Ranking nanobody mutants against UPF0235 protein A3A93_00455

The target is the bacterial UPF0235 protein A3A93_00455: MKIIVVAHPNAKNPRIEKDMLGTLHVYINQPPLEGKANKAIIESLAKFFNTKKNKIMLLSGEKSKYKVFEILIKSLQEIELGSVK

The starting nanobody, numbered sequentially along its chain, is: QVQLVESGGGLVQAGGSLRLSCAASGFKDRILAMAWYRQAPGKQRELVAAILGPNITKYADFVKGRFTISRGNAKNTVYLQMNSLSVEDTAVYYCATSLDGRDDSIKYYWGQGTQVTVSS

This is the structural model for those sequences.
């Protein structure tokens, strides 16, 4: 499954927020150093989708706030997609 | 202030085509996404299509490949090419934008809307 993420580094309130377009905004408190920010994003996504970090792969946008991840999962129904709040 | 101006609406026969345009002004390169919504009489406003960054697009299921969102040469302009129109597409179409706020927020702005009327 492929997901579109907008990354927000240096956030005061780390969280994942789904916008009115259905895009995931991932707020992390780490700086915009791409390696550190990308690790924090993967950790946040793993929690959000209730899966392991090694199931989440960055496909594109390593140095962009617009990122595409692949999530290696067996069933979308097992994750309650975007049901948080 | 951010301003959004829609154009290109009008009356069209079923099966026909229209191209909507939206020009945005008054922002400082903080645009995250531009989108089209629609609202038919007595119905809730619904997403039609969105474009994020340079080329990431999203469409509502009812679009079924009939509409195409695209960015103009100026990064402030978005188009909606609407083909194979039916009477169910009759609605006011709104341009919307989301901006990155300074306070860890997303700000949303709406245009005034343009009427699309499809006759059989």
């Amino acid at each position: 499954m492929k997901i579109i993420v907008v990354a927000h580094p240096n956030a005061k309130n780390p969280r994942i927020e789904k916008d009115m377009l259905g895009t995931l905004h991932v707020y992390i408190n780490q700086p915009p150093l791409e390696g550190k920010a990308n690790k924090a994003i993967i950790e946040s996504l793993a929690k959000f989708f209730n899966t392991k970090k090694n199931k989440i792969m960055l496909l594109s946008g390593e140095k962009s706030k617009y990122k595409v991840f692949e999530i290696l999962i067996k069933s979308l129904q097992e994750i309650e997609l975007g049901s948080v709040k | 202030q951010v301003q959004l101006v829609e154009s290109g609406g009008g009356l069209v026969q079923a099966g026909g085509s229209l191209r909507l345009s939206c020009a945005a002004s008054g922002f400082k390169d903080r645009i995250l996404a531009m989108a089209w919504y629609r609202q038919a009489p007595g119905k809730q406003r619904e997403l039609v299509a969105a474009i994020l960054g340079p080329n990431i697009t999203k469409y509502a299921d009812f679009v079924k490949g009939r509409f195409t969102i695209s960015r103009g040469n100026a990064k402030n302009t978005v188009y909606l090419q609407m083909n194979s129109l039916s009477v169910e597409d009759t609605a006011v179409y709104y341009c919307a934008t989301s901006l990155d706020g300074r306070d860890d927020s997303i700000k949303y702005y709406w245009g005034q809307g343009t009427q699309v009327t499809v006759s059989s």

The structures and outcomes that follow are all predictions, with no measured affinities behind them.

Lys58, in the binder's CDR2, hydrogen-bonds to the backbone of target Leu21. What does the mutation K58V do?

Result: Predicted affinity decreases, and the starting design remains the template, the best design so far. The mutant cannot be placed reliably on the target, probably because valine is short and has no side-chain donor for that bond.

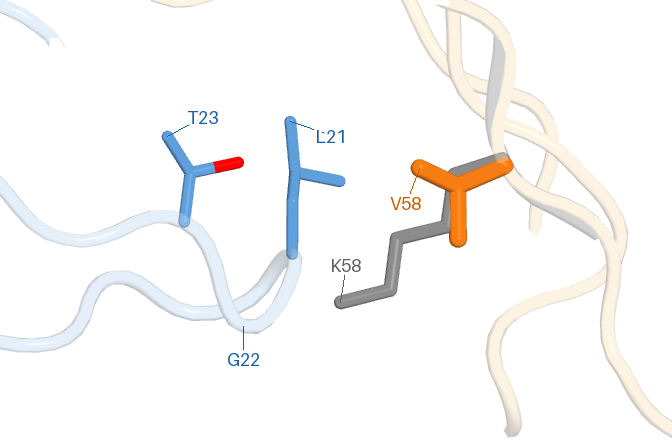
K58V laid onto the template's pose, with the old side chain gray, the new one orange, and target Leu21, Gly22 and Thr23 blue. These views use one predicted model apiece and draw its polar contacts as dashes; the description keeps to bonds found in a majority of the models.

How does K58W fare, with a large aromatic ring replacing the same lysine and its bond to target Leu21?

Result: It ranks worse and is dropped. No trustworthy binding mode emerges. Tryptophan has a donor, but its rigid ring may not reach the backbone as flexible lysine does.

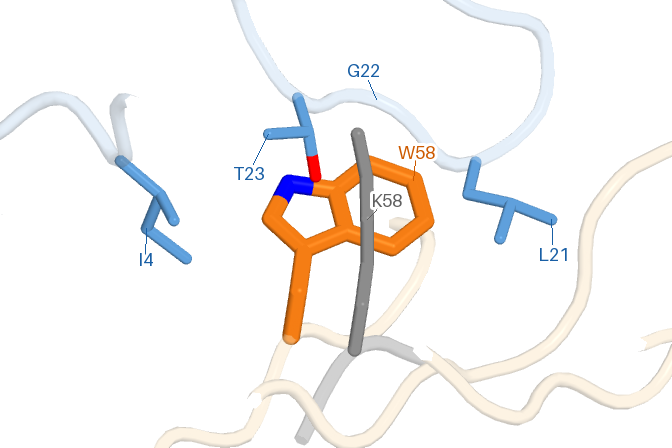
K58W beside target Ile4, Leu21, Gly22 and Thr23.

Binder Gly53, in CDR2, grazes target Tyr66. What follows from adding a polar side chain with G53N?

Result: The mutation is computed to be unfavorable, so glycine stays. The mutant's placement is uncertain; the loop may need glycine's small size or unusual backbone freedom.

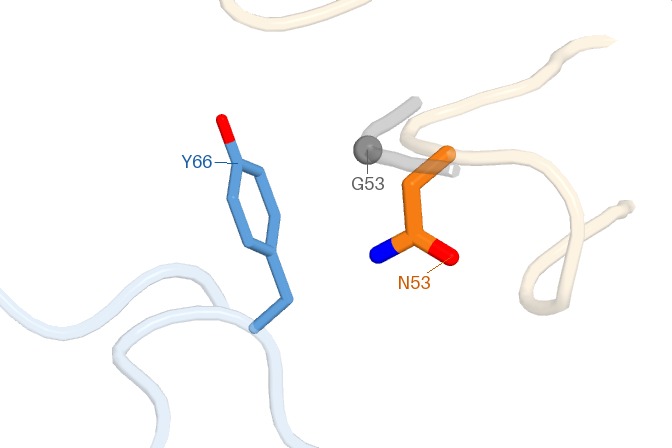
G53N near target Tyr66.

In the binder's CDR3, Ile106 rests against target His25. How does I106Y compare?

Result: I106Y is expected to reduce affinity and is set aside. With no dependable complex to inspect, one can only suspect that tyrosine is too bulky here.

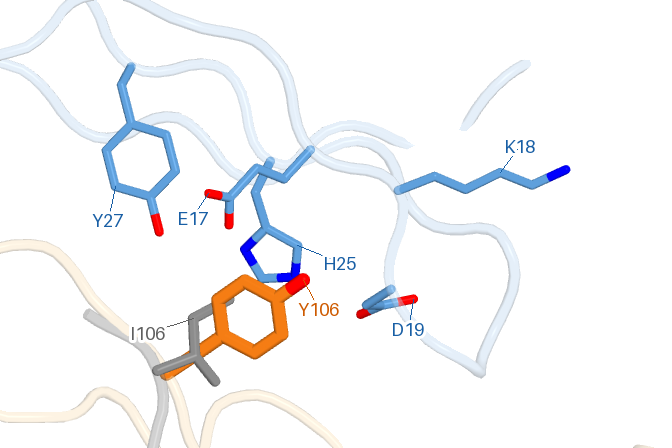
I106Y among target Glu17, Lys18, Asp19, His25 and Tyr27.

Ile56 of the binder's CDR2 lies against target Ile4. What happens when I56L moves the side chain's branch point?

Result: The ranking is about the same, and the template keeps isoleucine. Leu56 touches target Ile4 and also Val68, suggesting that this hydrophobic strand surface accepts either shape.

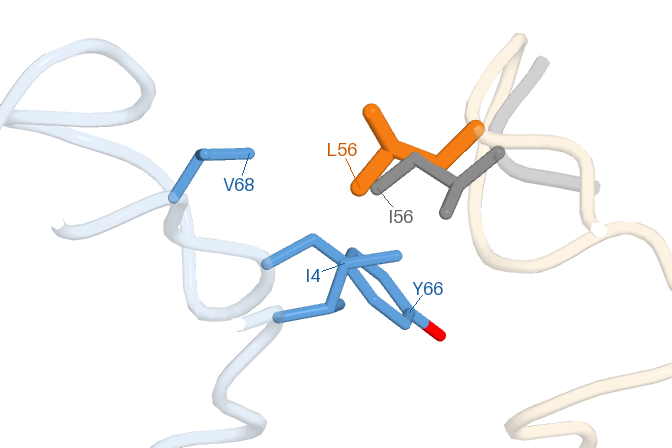
I56L with target Ile4, Tyr66 and Val68.

Binder Ser105, in CDR3, makes only glancing contact with target Tyr27. What is the effect of S105P?

Result: Predicted affinity increases, and this mutant becomes the template. Pro105 merely brushes target Glu17, but binder Leu32 gains contact with target His8 and His25, and binder Leu52 with target Tyr66. Proline restricts the backbone and may hold CDR3 in a shape that seats the whole binder better.

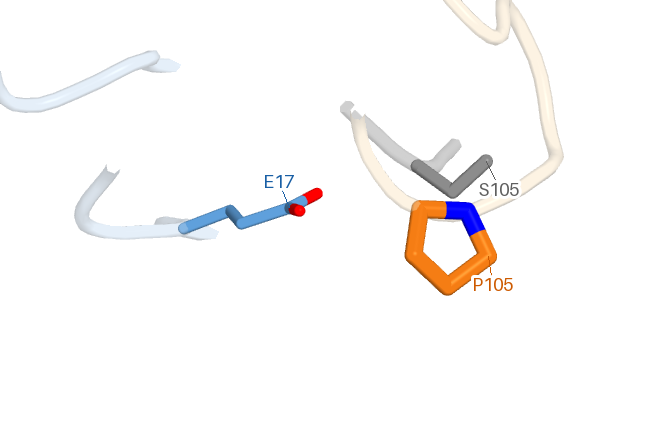
S105P near target Glu17, with the old binder laid onto the new pose.

Binder Gly53 still skims target Tyr66. What if G53L puts a hydrophobic side chain there?

Result: The mutant ranks far worse and is discarded. It finds no convincing pose. Since polar asparagine and nonpolar leucine both lose to glycine, space or backbone geometry probably matters more than polarity.

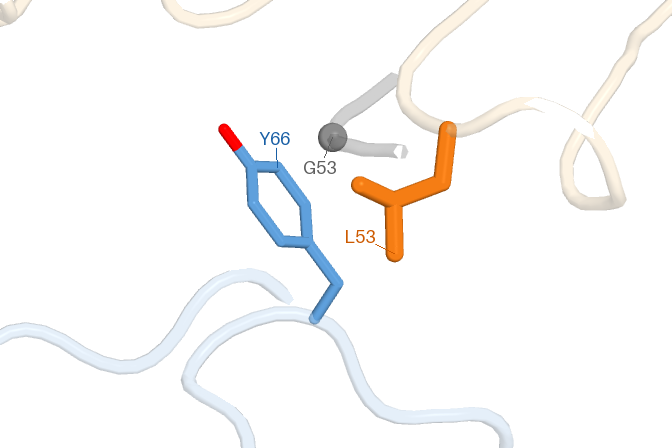
G53L beside target Tyr66.

Ser98, in the binder's CDR3, has no consistent contact with the target. How does S98L rank?

Result: It ranks better and is carried forward. Leu98 meets target Asp19, Met20 and Leu21, plausibly burying nonpolar surface that small, polar serine leaves uncovered.

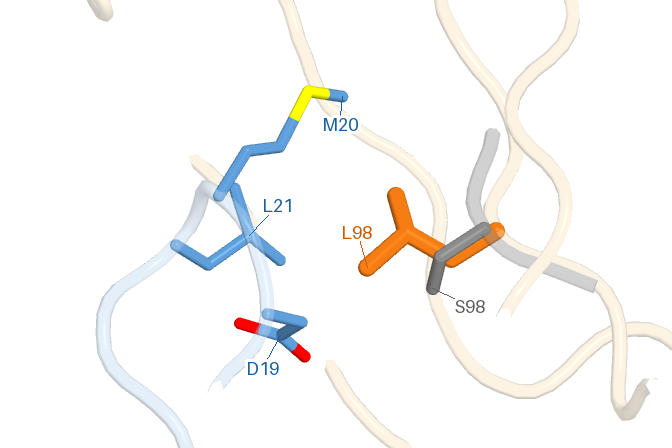
S98L with target Asp19, Met20 and Leu21.

Binder Ile106 now leans on target Glu17 and His25, and its backbone hydrogen-bonds to that glutamate. What does I106H do?

Result: Predicted affinity decreases sharply, so isoleucine stays. As with tyrosine, no reliable complex emerges. The site seems to prefer a branched aliphatic side chain to a flat ring bearing polar atoms.

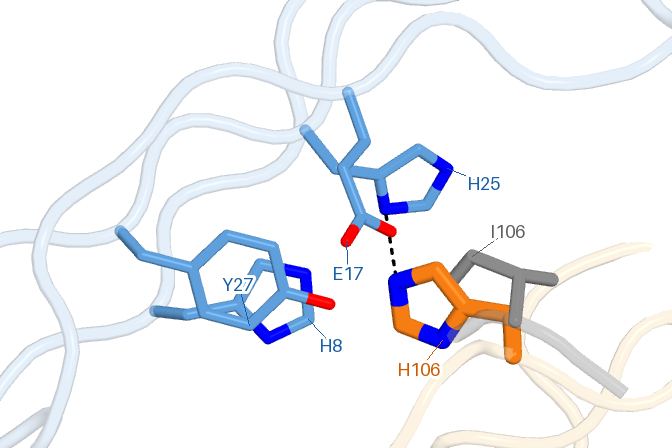
I106H among target His8, Glu17, His25 and Tyr27.

Asp100, in the binder's CDR3, lightly touches target His8 and Tyr27. What comes of D100Q, which lengthens the side chain and removes its charge?

Result: D100Q is computed to be strongly unfavorable and is not kept. Gln100 contacts and hydrogen-bonds to target His8, but binder Leu32 loses that histidine, and the backbones of binder Arg102 and Asp104 lose their bonds to target Arg15. The local gain apparently comes at the cost of the loop's wider fit.

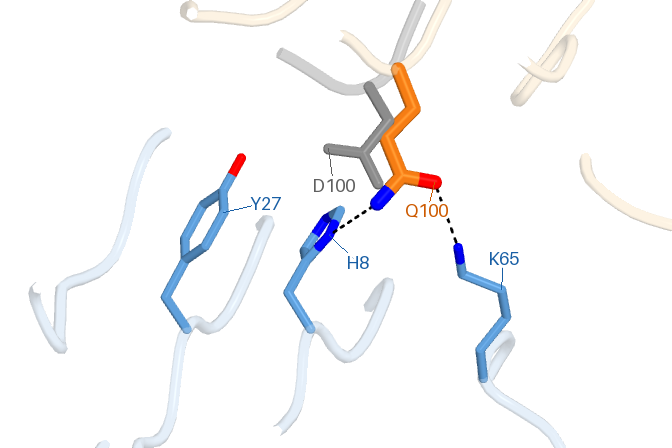
D100Q with target His8, Tyr27 and Lys65.

Binder Tyr108, in CDR3, covers target Asp19 and Met20 and hydrogen-bonds to the methionine's backbone. How does Y108L fare?

Result: It is expected to reduce affinity greatly, and tyrosine is retained. Leu108 keeps only the Met20 contact. Elsewhere, binder Leu32, Tyr37 and Lys58 lose packing against target His8, Met20 and Ile4, respectively. Tyrosine's ring and hydroxyl likely form an anchor that steadies the rest.

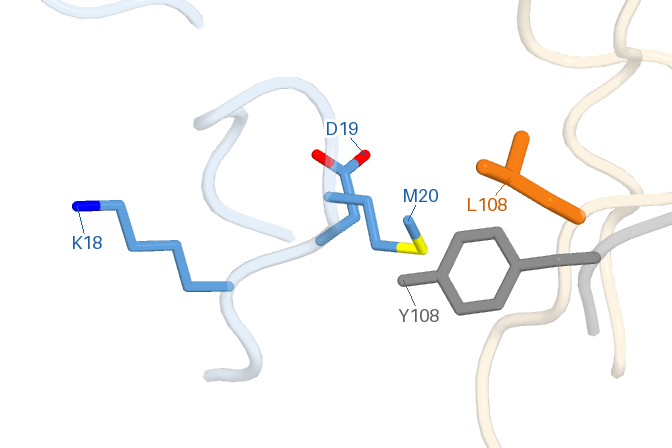
Y108L beside target Lys18, Asp19 and Met20.

Pro54, in the binder's CDR2, just reaches target Tyr66. What happens when P54E introduces a negative charge?

Result: Predicted affinity is essentially unchanged, and the template stands. Glu54 has no lasting target contact, so this position probably contributes little in this template.

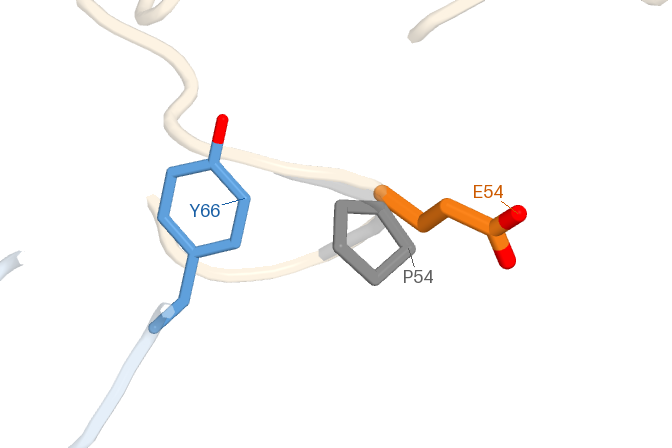
P54E near target Tyr66.

Binder Pro105 has only a faint contact with target Glu17. How does P105H compare?

Result: The mutant ranks worse, leaving proline in place. His105 finds no steady partner. Binder Asp100 gains a salt bridge to target Lys65, but binder Leu32 leaves target His8, and the backbone bonds from binder Arg102 and Ile106 to target Arg15 and Glu17 disappear. This fits a role for proline in shaping the loop.

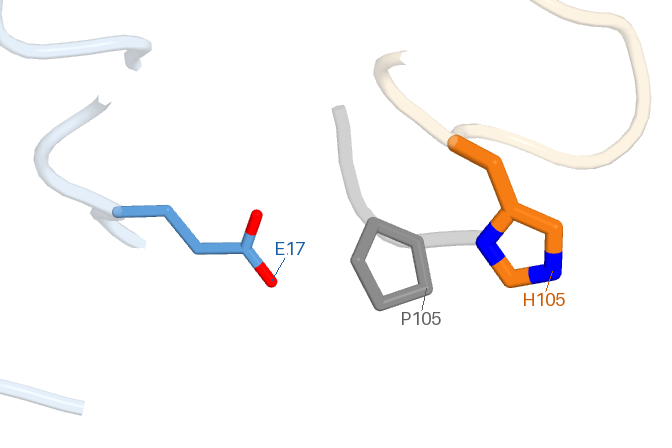
P105H beside target Glu17.

Binder Leu98 sits against target Asp19, Met20 and Leu21. What does shortening it with L98V do?

Result: L98V is expected to enhance affinity and joins the template. Val98 keeps target Asp19 and Leu21 but gives up Met20. Binder Leu52 gains contact with target Ile4 as binder Lys58 loses it, and binder Leu32 parts from target His8. These contacts do not clearly explain the gain; valine may offer nonpolar surface that serine lacks while fitting more easily than leucine.

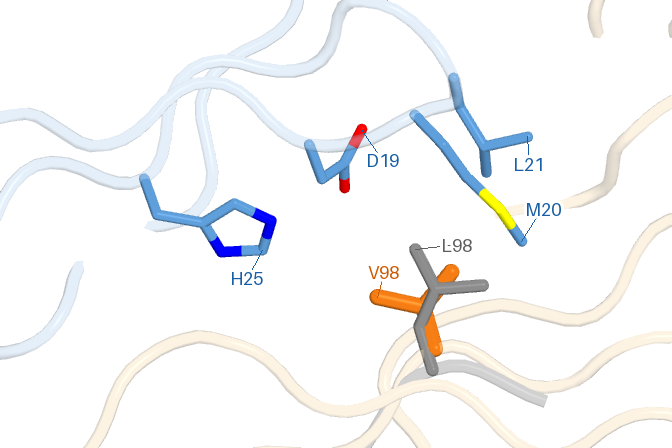
L98V with target Asp19, Met20, Leu21 and His25.

Arg30, in the binder's CDR1, has no regular partner on the target. What is the effect of R30Y?

Result: The mutation is computed to be roughly neutral and is not adopted. Tyr30 only grazes target Lys65 and Tyr66, presumably too lightly to matter.

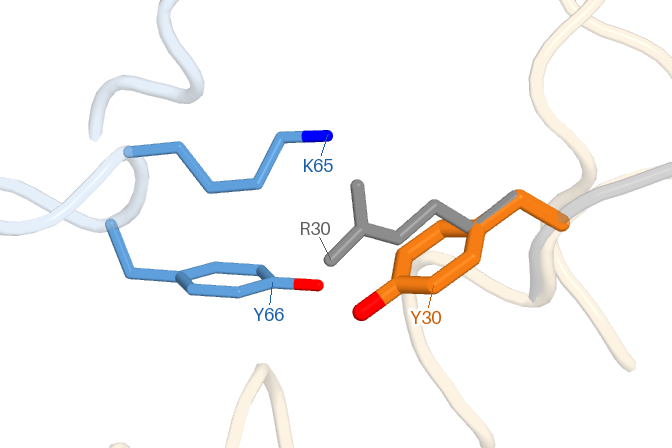
R30Y near target Lys65 and Tyr66.

Binder Pro105 still brushes target Glu17. With binder Val98 now present, how does the reversion P105S rank?

Result: It ranks worse, so proline remains. Ser105 skims target Tyr27, which binder Asp104 now contacts too. However, binder Asp103 loses its salt bridge to target Lys12, and the backbone bonds to target Arg15 and Glu17 vanish as they do with histidine. Both replacements suggest that proline positions its neighbors.

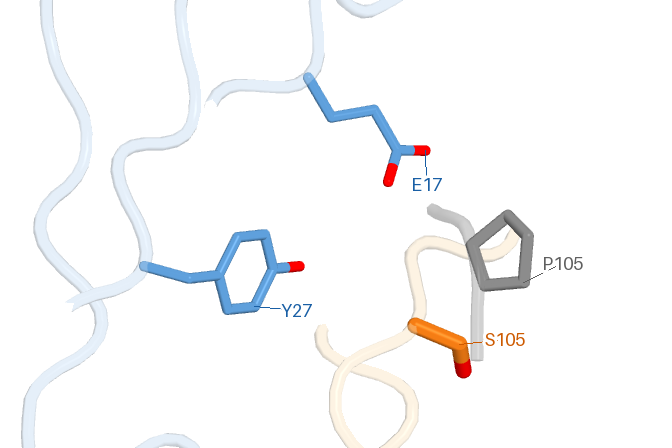
P105S with target Glu17 and Tyr27.

Leu52, in the binder's CDR2, nestles against target Ile4, Thr23 and Tyr66. What follows from swapping it for its isomer in L52I?

Result: The swap is computed to be favorable and enters the template. Ile52 keeps target Ile4 and Tyr66 but not Thr23. Binder Pro54 settles against target Tyr66 and binder Ile56 against target Val68, while binder Leu32 loses its backbone bond to that tyrosine. Closer hydrophobic packing across CDR2 may outweigh the losses.

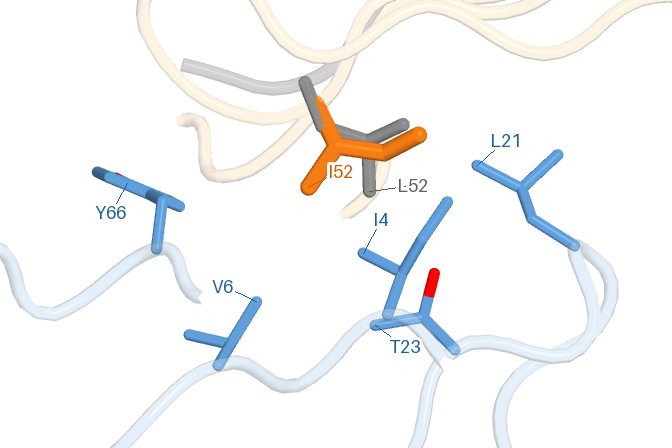
L52I among target Ile4, Val6, Leu21, Thr23 and Tyr66.

Binder Asp100 now lies at the fringe of target His8 and Lys65. How does the nonpolar replacement D100L fare?

Result: Predicted affinity decreases, and aspartate stays. Leu100 presses on target His8, and the backbone of binder Asp104 gains a bond to target Tyr27. Yet binder Arg102 loses its backbone bond to target Arg15, and binder Ile106 loses both its bond and its packing with target Glu17. Like glutamine, leucine seems to engage the histidine while pulling CDR3 out of position.

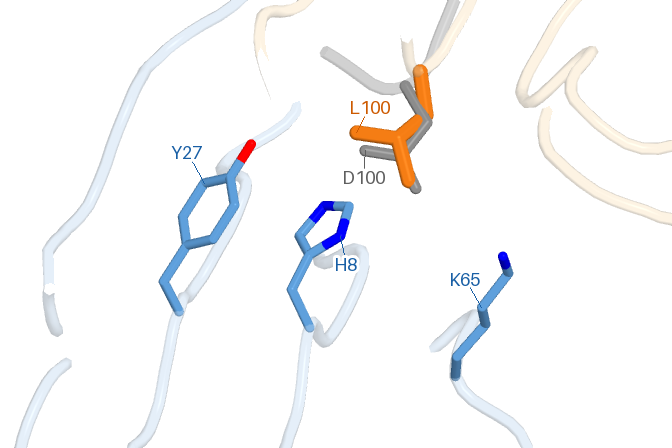
D100L with target His8, Tyr27 and Lys65.

The best design overall carries L52I, S98V and S105P, ranks far better than the start, and has a confidently predicted interface: QVQLVESGGGLVQAGGSLRLSCAASGFKDRILAMAWYRQAPGKQRELVAAIIGPNITKYADFVKGRFTISRGNAKNTVYLQMNSLSVEDTAVYYCATVLDGRDDPIKYYWGQGTQVTVSS

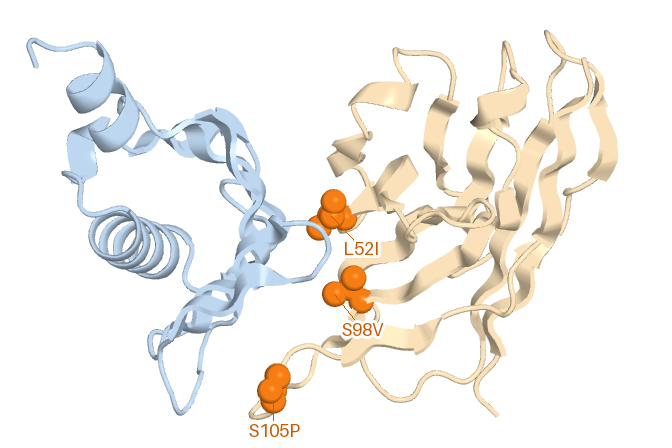
The final complex, with the target pale blue, the binder pale orange and the side chains changed by L52I, S98V and S105P as orange spheres.

The predictions favor a binder that surrounds the target's Met20 and Leu21 loop with nonpolar and aromatic side chains: framework Tyr37, Leu47, Ala50 and Trp110, plus a compact Val98 and Tyr108 in CDR3. Binder Tyr37, Lys58 and Tyr108 supply hydrogen bonds to that loop's backbone. Nearby, target Ile4, Tyr66 and Val68 suit branched hydrophobic residues, with isoleucine preferred at binder position 52 and either isoleucine or leucine at 56.

Along the target's polar surface, the predictions favor a CDR3 with Asp100, Pro105 and aliphatic Ile106, which appear to support backbone bonds to target Arg15 and Glu17, alongside a salt bridge from binder Asp103 to target Lys12. Binder positions 30 and 54 tolerate the replacements tried. The changes to avoid in the binder are added bulk at Gly53, polar rings at 106, hydrophobic replacements for Lys58, leucine for Tyr108, loss of Pro105, and substitutions at 100 that gain a local contact while giving up the loop's backbone bonds.